A minibinder against a four-helix bundle protein from Gemmatimonadota

A tryptophan on the first helix is the most distinctive residue of this site, lying among leucines, lysines and a histidine, with a methionine and a valine on a neighboring helix. The target is a four-helix bundle protein from Gemmatimonadota, possibly one domain of a longer chain. Nothing here was tested in the laboratory, and all structures and effects on binding are model predictions.

Target sequence: MADFKKLRVWKKAHALALNADRVAASIRNAAHKPLRSQLNRAAMSIPTNIVEGRGKRTDRDFARYLGYALGSACELEYHIIVAHDVGAIPEPDFDALMRQVVDIKRMLHGLIDRLSEQ

Starting binder: MSEEEKMLEKHKEAQRKFLKGLSPEEFANFSKLTLEDFELFGVESDSIAGKMKKNYLELEKELKK

Backbone model:
């Protein structure tokens, strides 16, 4: 049961990391180079922390890693907003990335809450 | 090593540890899900996503079940 939900949130995070990389690669302005790096770093951290946490000994340790993934999702959300505000990414890419990251945040919150109920 | 390379290596190592614990059926299912997204996004070999794909294919060969 828990593995199915863990796999689903990981799958969405994996897809988000790939979509974020595609969008980041489209940023060609040298002045926006740090945004490319920040988008990729934050996006990759989400699936990495989910996979790392799946091997943990306790639900408490797993929830801790999901908390790290949630923090990375919040960082990514901020970078997506900034990239949009400065005109580095077009509206369709902003909308798609925002929808993906909000969905993942909700799933992570739900999983963390379930693991905290024990 | 660059920040991006460090993140790619951390991700690869996390996947390696996870994959070692899977049954052959679980391994096959996880690989299908992982590789499907690379096909959907049409990743380029020198992008972060392309390097993630390369790393995954290396792990799949290394851990072949």
């Amino acid at each position: 049961m828990a593995d199915f939900k863990k796999l689903r949130v990981w799958k969405k995070a994996h897809a988000l990391a790939l979509n974020a990389d595609r969008v980041a690669a489209s940023i060609r302005n040298a002045a926006h180079k740090p945004l490319r790096s920040q988008l990729n770093r934050a996006a990759m951290s989400i699936p990495t922390n989910i996979v790392e946490g799946r091997g943990k000994r306790t639900d408490r340790d797993f929830a801790r890693y999901l908390g790290y993934a949630l923090g990375s999702a919040c960082e990514l959300e901020y970078h997506i907003i900034v990239a949009h505000d400065v005109g580095a990414i077009p509206e369709p890419d902003f909308d798609a990335l925002m929808r993906q990251v909000v969905d993942i945040k909700r799933m992570l919150h739900g999983l963390i809450d379930r693991l905290s109920e024990q | 090593m660059s920040e991006e390379e460090k993140m790619l290596e951390k991700h690869k190592e996390a996947q390696r540890k996870f994959l070692k614990g899977l049954s052959p059926e679980e391994f096959a299912n996880f690989s299908k899900l992982t590789l499907e997204d690379f096909e959907l996004f049409g990743v380029e070999s020198d992008s972060i996503a392309g390097k993630m794909k390369k790393n995954y294919l290396e792990l799949e060969k290394e851990l072949k079940k």

The binder has 65 residues and three helices. Each step changes the reference, meaning the best design so far, and is compared with it.

Step 1 changes F to Y at position 30 and A to P at position 49, and the pair ranks far lower. No reliable pose emerges. In the reference, binder F30 rests against target L7 and W10, while the backbone of binder A49 hydrogen-bonds to target D21. Tyrosine adds a hydroxyl to a nonpolar contact, and proline lacks a backbone NH to donate. Either could be responsible, and both are dropped.

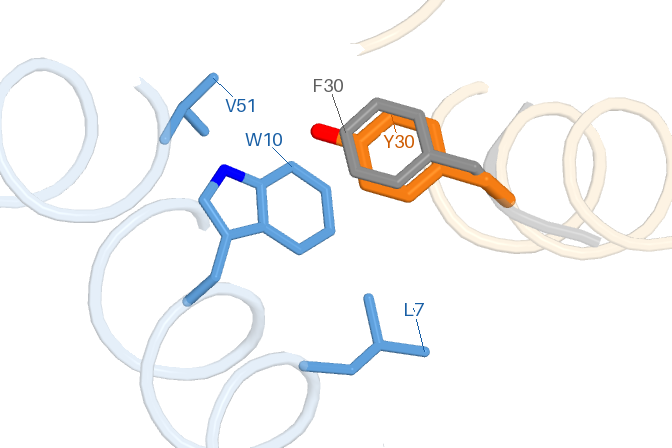
F to Y at position 30, overlaid on the reference pose near target L7, W10 and V51, with the old side chain gray, the new one orange and target residues blue. Throughout, dashed lines are the polar contacts of just the one model drawn; the discussion ignores those that don't recur across predictions.

Step 2, D to T at position 37, is predicted to destabilize the complex severely. The aspartate, in the binder's second helix, forms a salt bridge with target K11 and touches H14. Threonine gives up the charge, which may matter in this design, but the variant's placement is too uncertain to establish a cause. D37 stays.

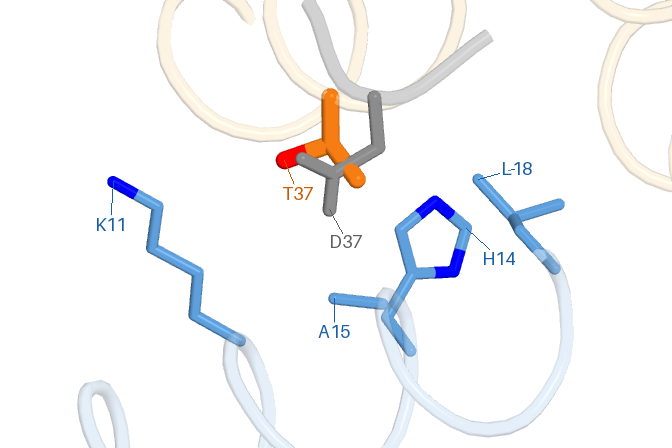
D to T at position 37, with target K11, H14, A15 and L18.

Step 3 changes T to A at position 34, and predicted affinity is higher. The threonine made a backbone hydrogen bond to target H14, whereas the alanine is modelled against target W10. A small side chain that favors helices may let the second helix settle against the indole ring. A34 enters the reference.

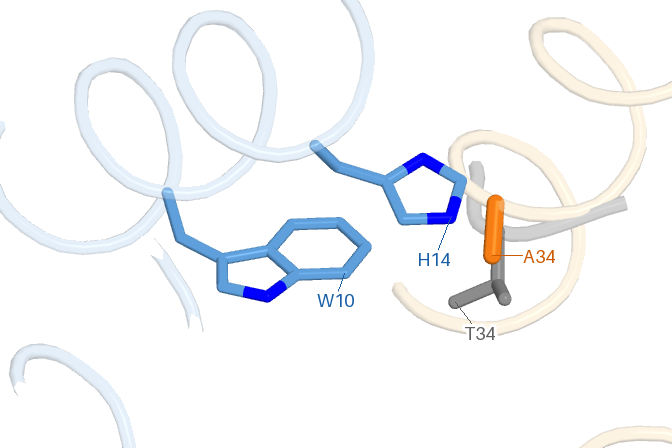
T to A at position 34, with target W10 and H14.

Step 4, L to A at position 8, is strongly disfavored by the calculation. From the binder's first helix, L8 leans on target M44, as do binder M7, H11 and M52. Alanine probably cannot reach far enough to fill its share of this cluster, and the model finds no convincing arrangement. The leucine is kept.

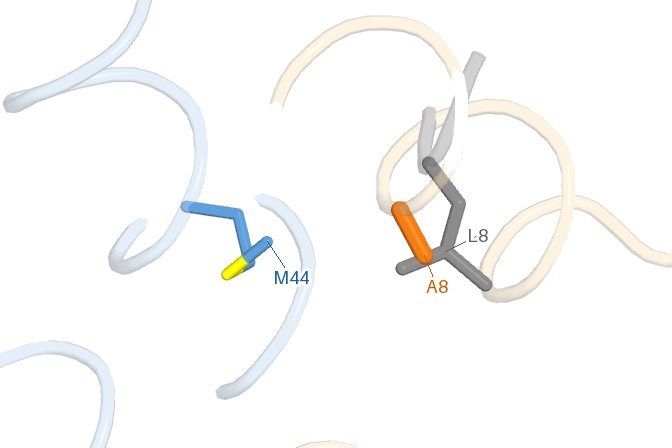
L to A at position 8, with target M44.

Step 5 replaces K with H at position 10 and ranks much lower, so it is discarded. Binder K10 lies along target T48, a contact that a long, flexible chain can make and a shorter, rigid ring may not. With no trustworthy pose for the variant, this remains a guess.

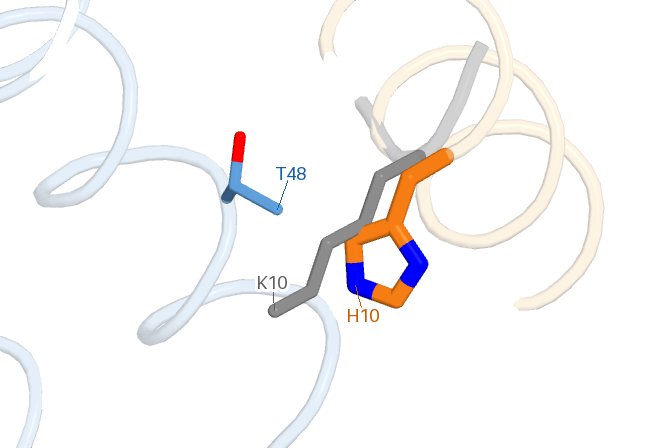
K to H at position 10, overlaid on the reference pose beside target T48.

Step 6, I to V at position 48, is predicted to improve binding. At the start of the binder's third helix, both residues touch target N40, so the contacts do not explain why removing a methyl group helps. V48 is carried forward.

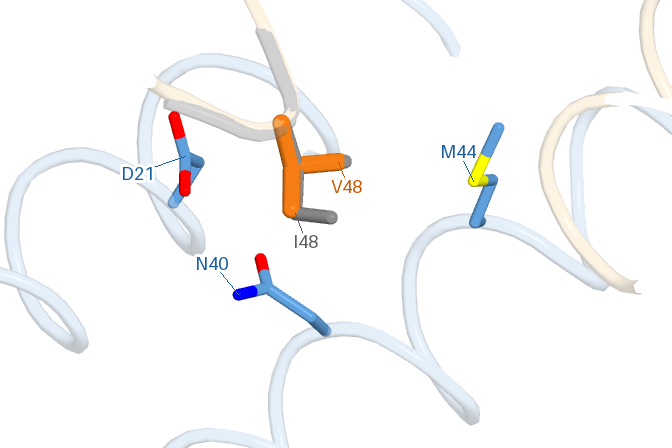
I to V at position 48, with target D21, N40 and M44.

Step 7 combines Q to I at position 15 with N to Q at position 29, and the calculation favors the result. Binder Q15 only grazed target W10 and V51, while I15 packs against V51, a natural pairing of branched hydrocarbons. Position 29 brushes target L7 both before and after. Elsewhere, binder V48 reaches target M44, and binder H11 loses its contact with P47 and its hydrogen bond to T48. The isoleucine is a plausible source of the gain, but neither change is tested alone. Both join the reference.

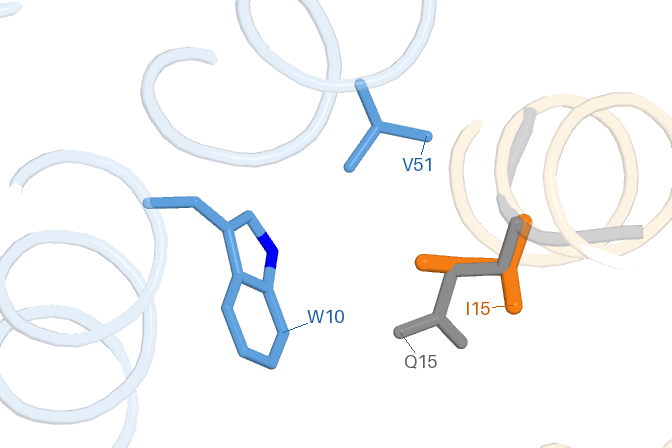
Q to I at position 15, with target W10 and V51.

Step 8 changes D to T at position 37 in the updated reference, and the ranking is essentially unchanged. Threonine loses the salt bridge to target K11, keeps the contacts with H14 and A15, and adds L18. The same change was very costly in step 2, so its effect depends on the rest of the binder. Perhaps the intervening changes make the salt bridge dispensable. The reference retains D37.

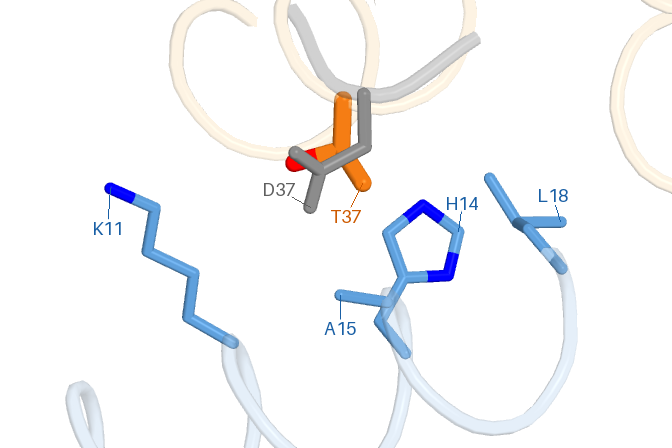
D to T at position 37, with target K11, H14, A15 and L18.

Step 9, F to E at position 38, is predicted to impair binding greatly. The binder's phenyl ring covers target H14 and L18. Glutamate removes that broad surface and puts a charge beside a leucine, which likely explains why no dependable pose is found. F38 remains.

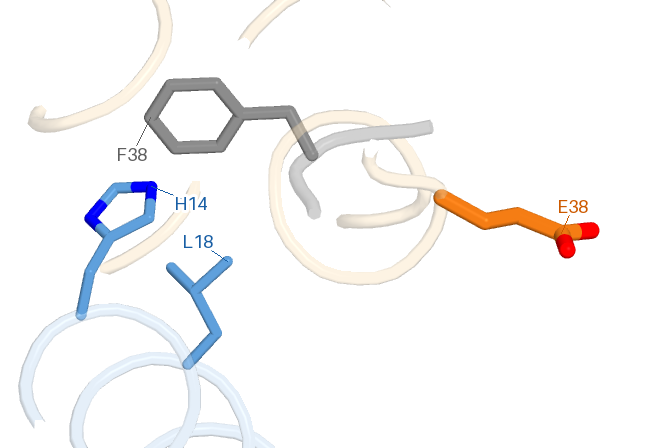
F to E at position 38, overlaid on the reference pose near target H14 and L18.

Step 10 changes L to N at position 8, and predicted affinity is far lower. Asparagine is close to leucine in size, but its polar amide is a poor partner for target M44, and the binder cannot be placed with confidence. Together with the alanine result, this suggests a need for nonpolar bulk. The change is set aside.

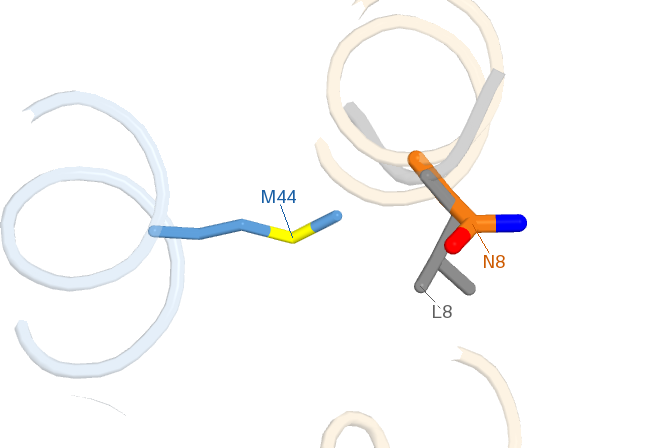
L to N at position 8, with target M44.

Step 11, D to R at position 37, ranks far below the reference and is not kept. The aspartate paired with target K11 and fitted against H14 and A15. Arginine would bring a long, positive side chain toward that lysine, so repulsion or crowding is a reasonable inference, though there is no reliable structure to check.

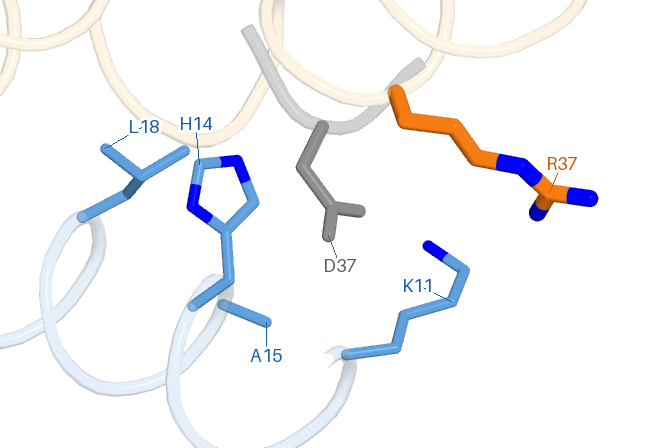
D to R at position 37, overlaid on the reference pose near target K11, H14, A15 and L18.

Step 12 changes L to I at position 33, D to T at position 37 and K to Q at position 65, which together are predicted to stabilize the complex. Binder I33 keeps the leucine's contacts with target L7 and K11. Binder T37 stays against H14 and A15 without the salt bridge, and position 65, at the binder's tail, has no lasting target contact in either form. Binder Q29 now packs against target L7, hinting at a closer fit there. The threonine alone was neutral in step 8, and the gain cannot be assigned to any one change. All three are adopted.

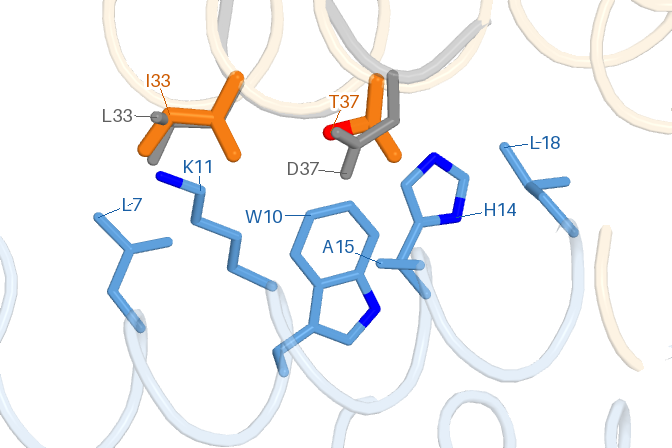
D to T at position 37 and L to I at position 33, with target L7, W10, K11, H14, A15 and L18.

Step 13, F to Y at position 41, leaves predicted affinity about where it was. Both rings, in the binder's second helix, lie on target A15, L18 and N19. The hydroxyl seems to be accommodated without adding anything useful, and F41 stays.

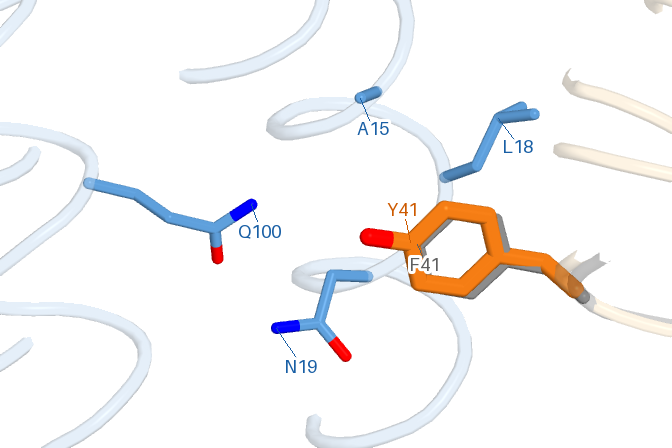
F to Y at position 41, with target A15, L18, N19 and Q100.

Step 14 pairs F to D at position 30 with F to K at position 41, and the calculation heavily disfavors it. The binder loses the ring against target L7 and W10 and the ring against A15, L18 and N19, and no credible pose results. Charges probably suit these largely nonpolar patches poorly, but their separate costs are unknown. Neither change is retained.

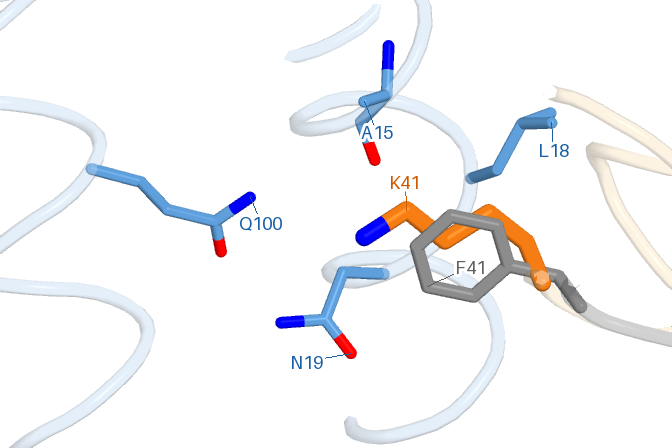
F to K at position 41, overlaid on the reference pose near target A15, L18, N19 and Q100.

Step 15 changes L to E at position 8 and is predicted to weaken the complex sharply. A carboxylate replaces the hydrocarbon against target M44, and the binder's position becomes uncertain. Small, polar and charged replacements have all ranked far lower, consistent with a need for hydrophobic packing here. L8 stays.

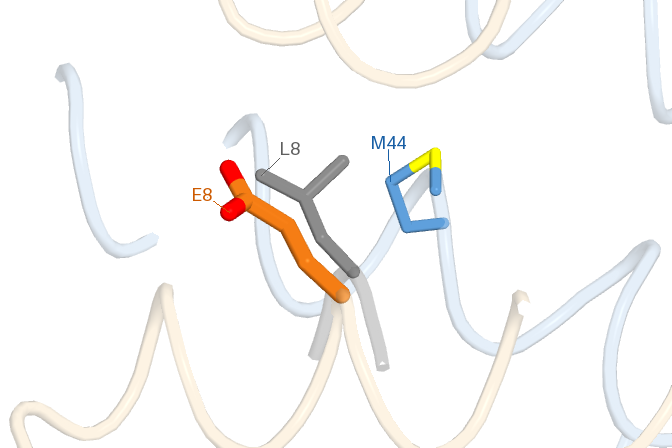
L to E at position 8, with target M44.

Step 16, F to L at position 41, ranks level with the reference. Leucine preserves the contacts with target A15, L18 and N19 and adds a backbone hydrogen bond to R22, while binder A49 gains contact with L18. The patch apparently does not require an aromatic ring, but with no net gain the reference is unchanged.

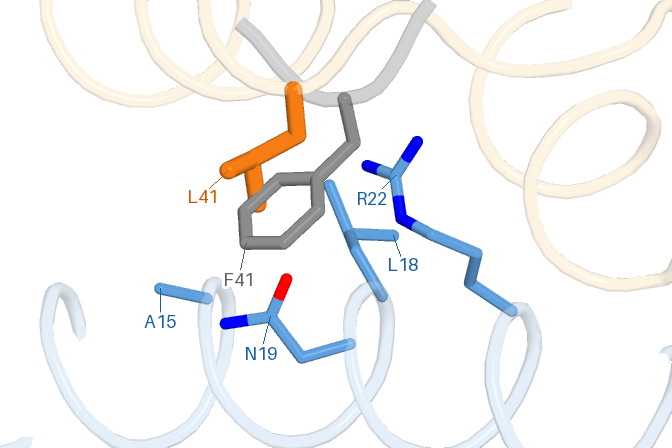
F to L at position 41, with target A15, L18, N19 and R22.

Step 17 changes T to N at position 37, with little effect on predicted binding. Asparagine keeps the packing on target H14 and A15 and hydrogen-bonds to H14 and the backbone of K11. Binder H11 regains target P47 and trades packing on T48 for a hydrogen bond, binder I15 reaches W10, and binder A34 loses a backbone hydrogen bond it had by now formed with H14. These exchanges may cancel out, and T37 is kept.

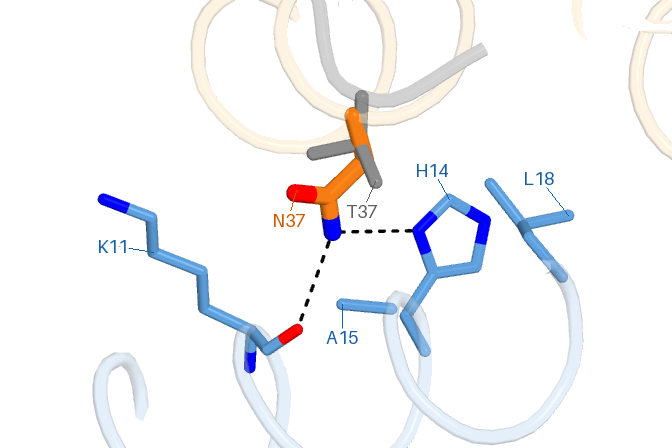
T to N at position 37, with target K11, H14, A15 and L18.

The best design overall comes from step 12 and carries I15, Q29, I33, A34, T37, V48 and Q65. It ranks far higher than the start, and its interface is modelled with confidence.

Final binder: MSEEEKMLEKHKEAIRKFLKGLSPEEFAQFSKIALETFELFGVESDSVAGKMKKNYLELEKELKQ

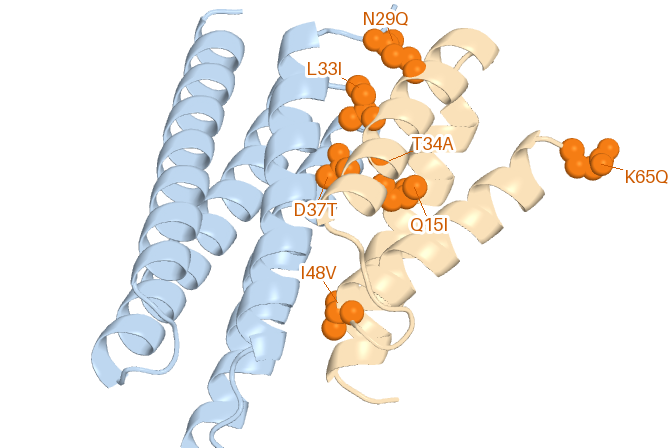
The whole final complex, with the target pale blue, the binder pale orange and the side chains that differ from the start as orange spheres.

The predictions favor a binder that covers this target's nonpolar patches. Target M44 wants a substantial hydrophobic side chain at binder position 8, supported by M7, H11 and M52, and target H14 and L18 are well served by F38. Position 41 accepts phenylalanine, tyrosine or leucine against target A15, L18 and N19. Binder F30 on target L7 and W10, and A49 at target D21, are worth preserving, although they were only changed alongside other positions.

Around these contacts, the calculation prefers alanine at 34 beside target W10, valine at 48 beside N40 and lysine over histidine at 10 beside T48. Isoleucine at 15 against V51 belongs to a favored pair of changes. Position 37 takes a compact polar residue, with aspartate, threonine and asparagine all workable in the later designs, though threonine was strongly disfavored in the starting one. The predictions advise against shrinking L8 or making it polar, putting charges in place of the interface phenylalanines, and placing arginine near target K11.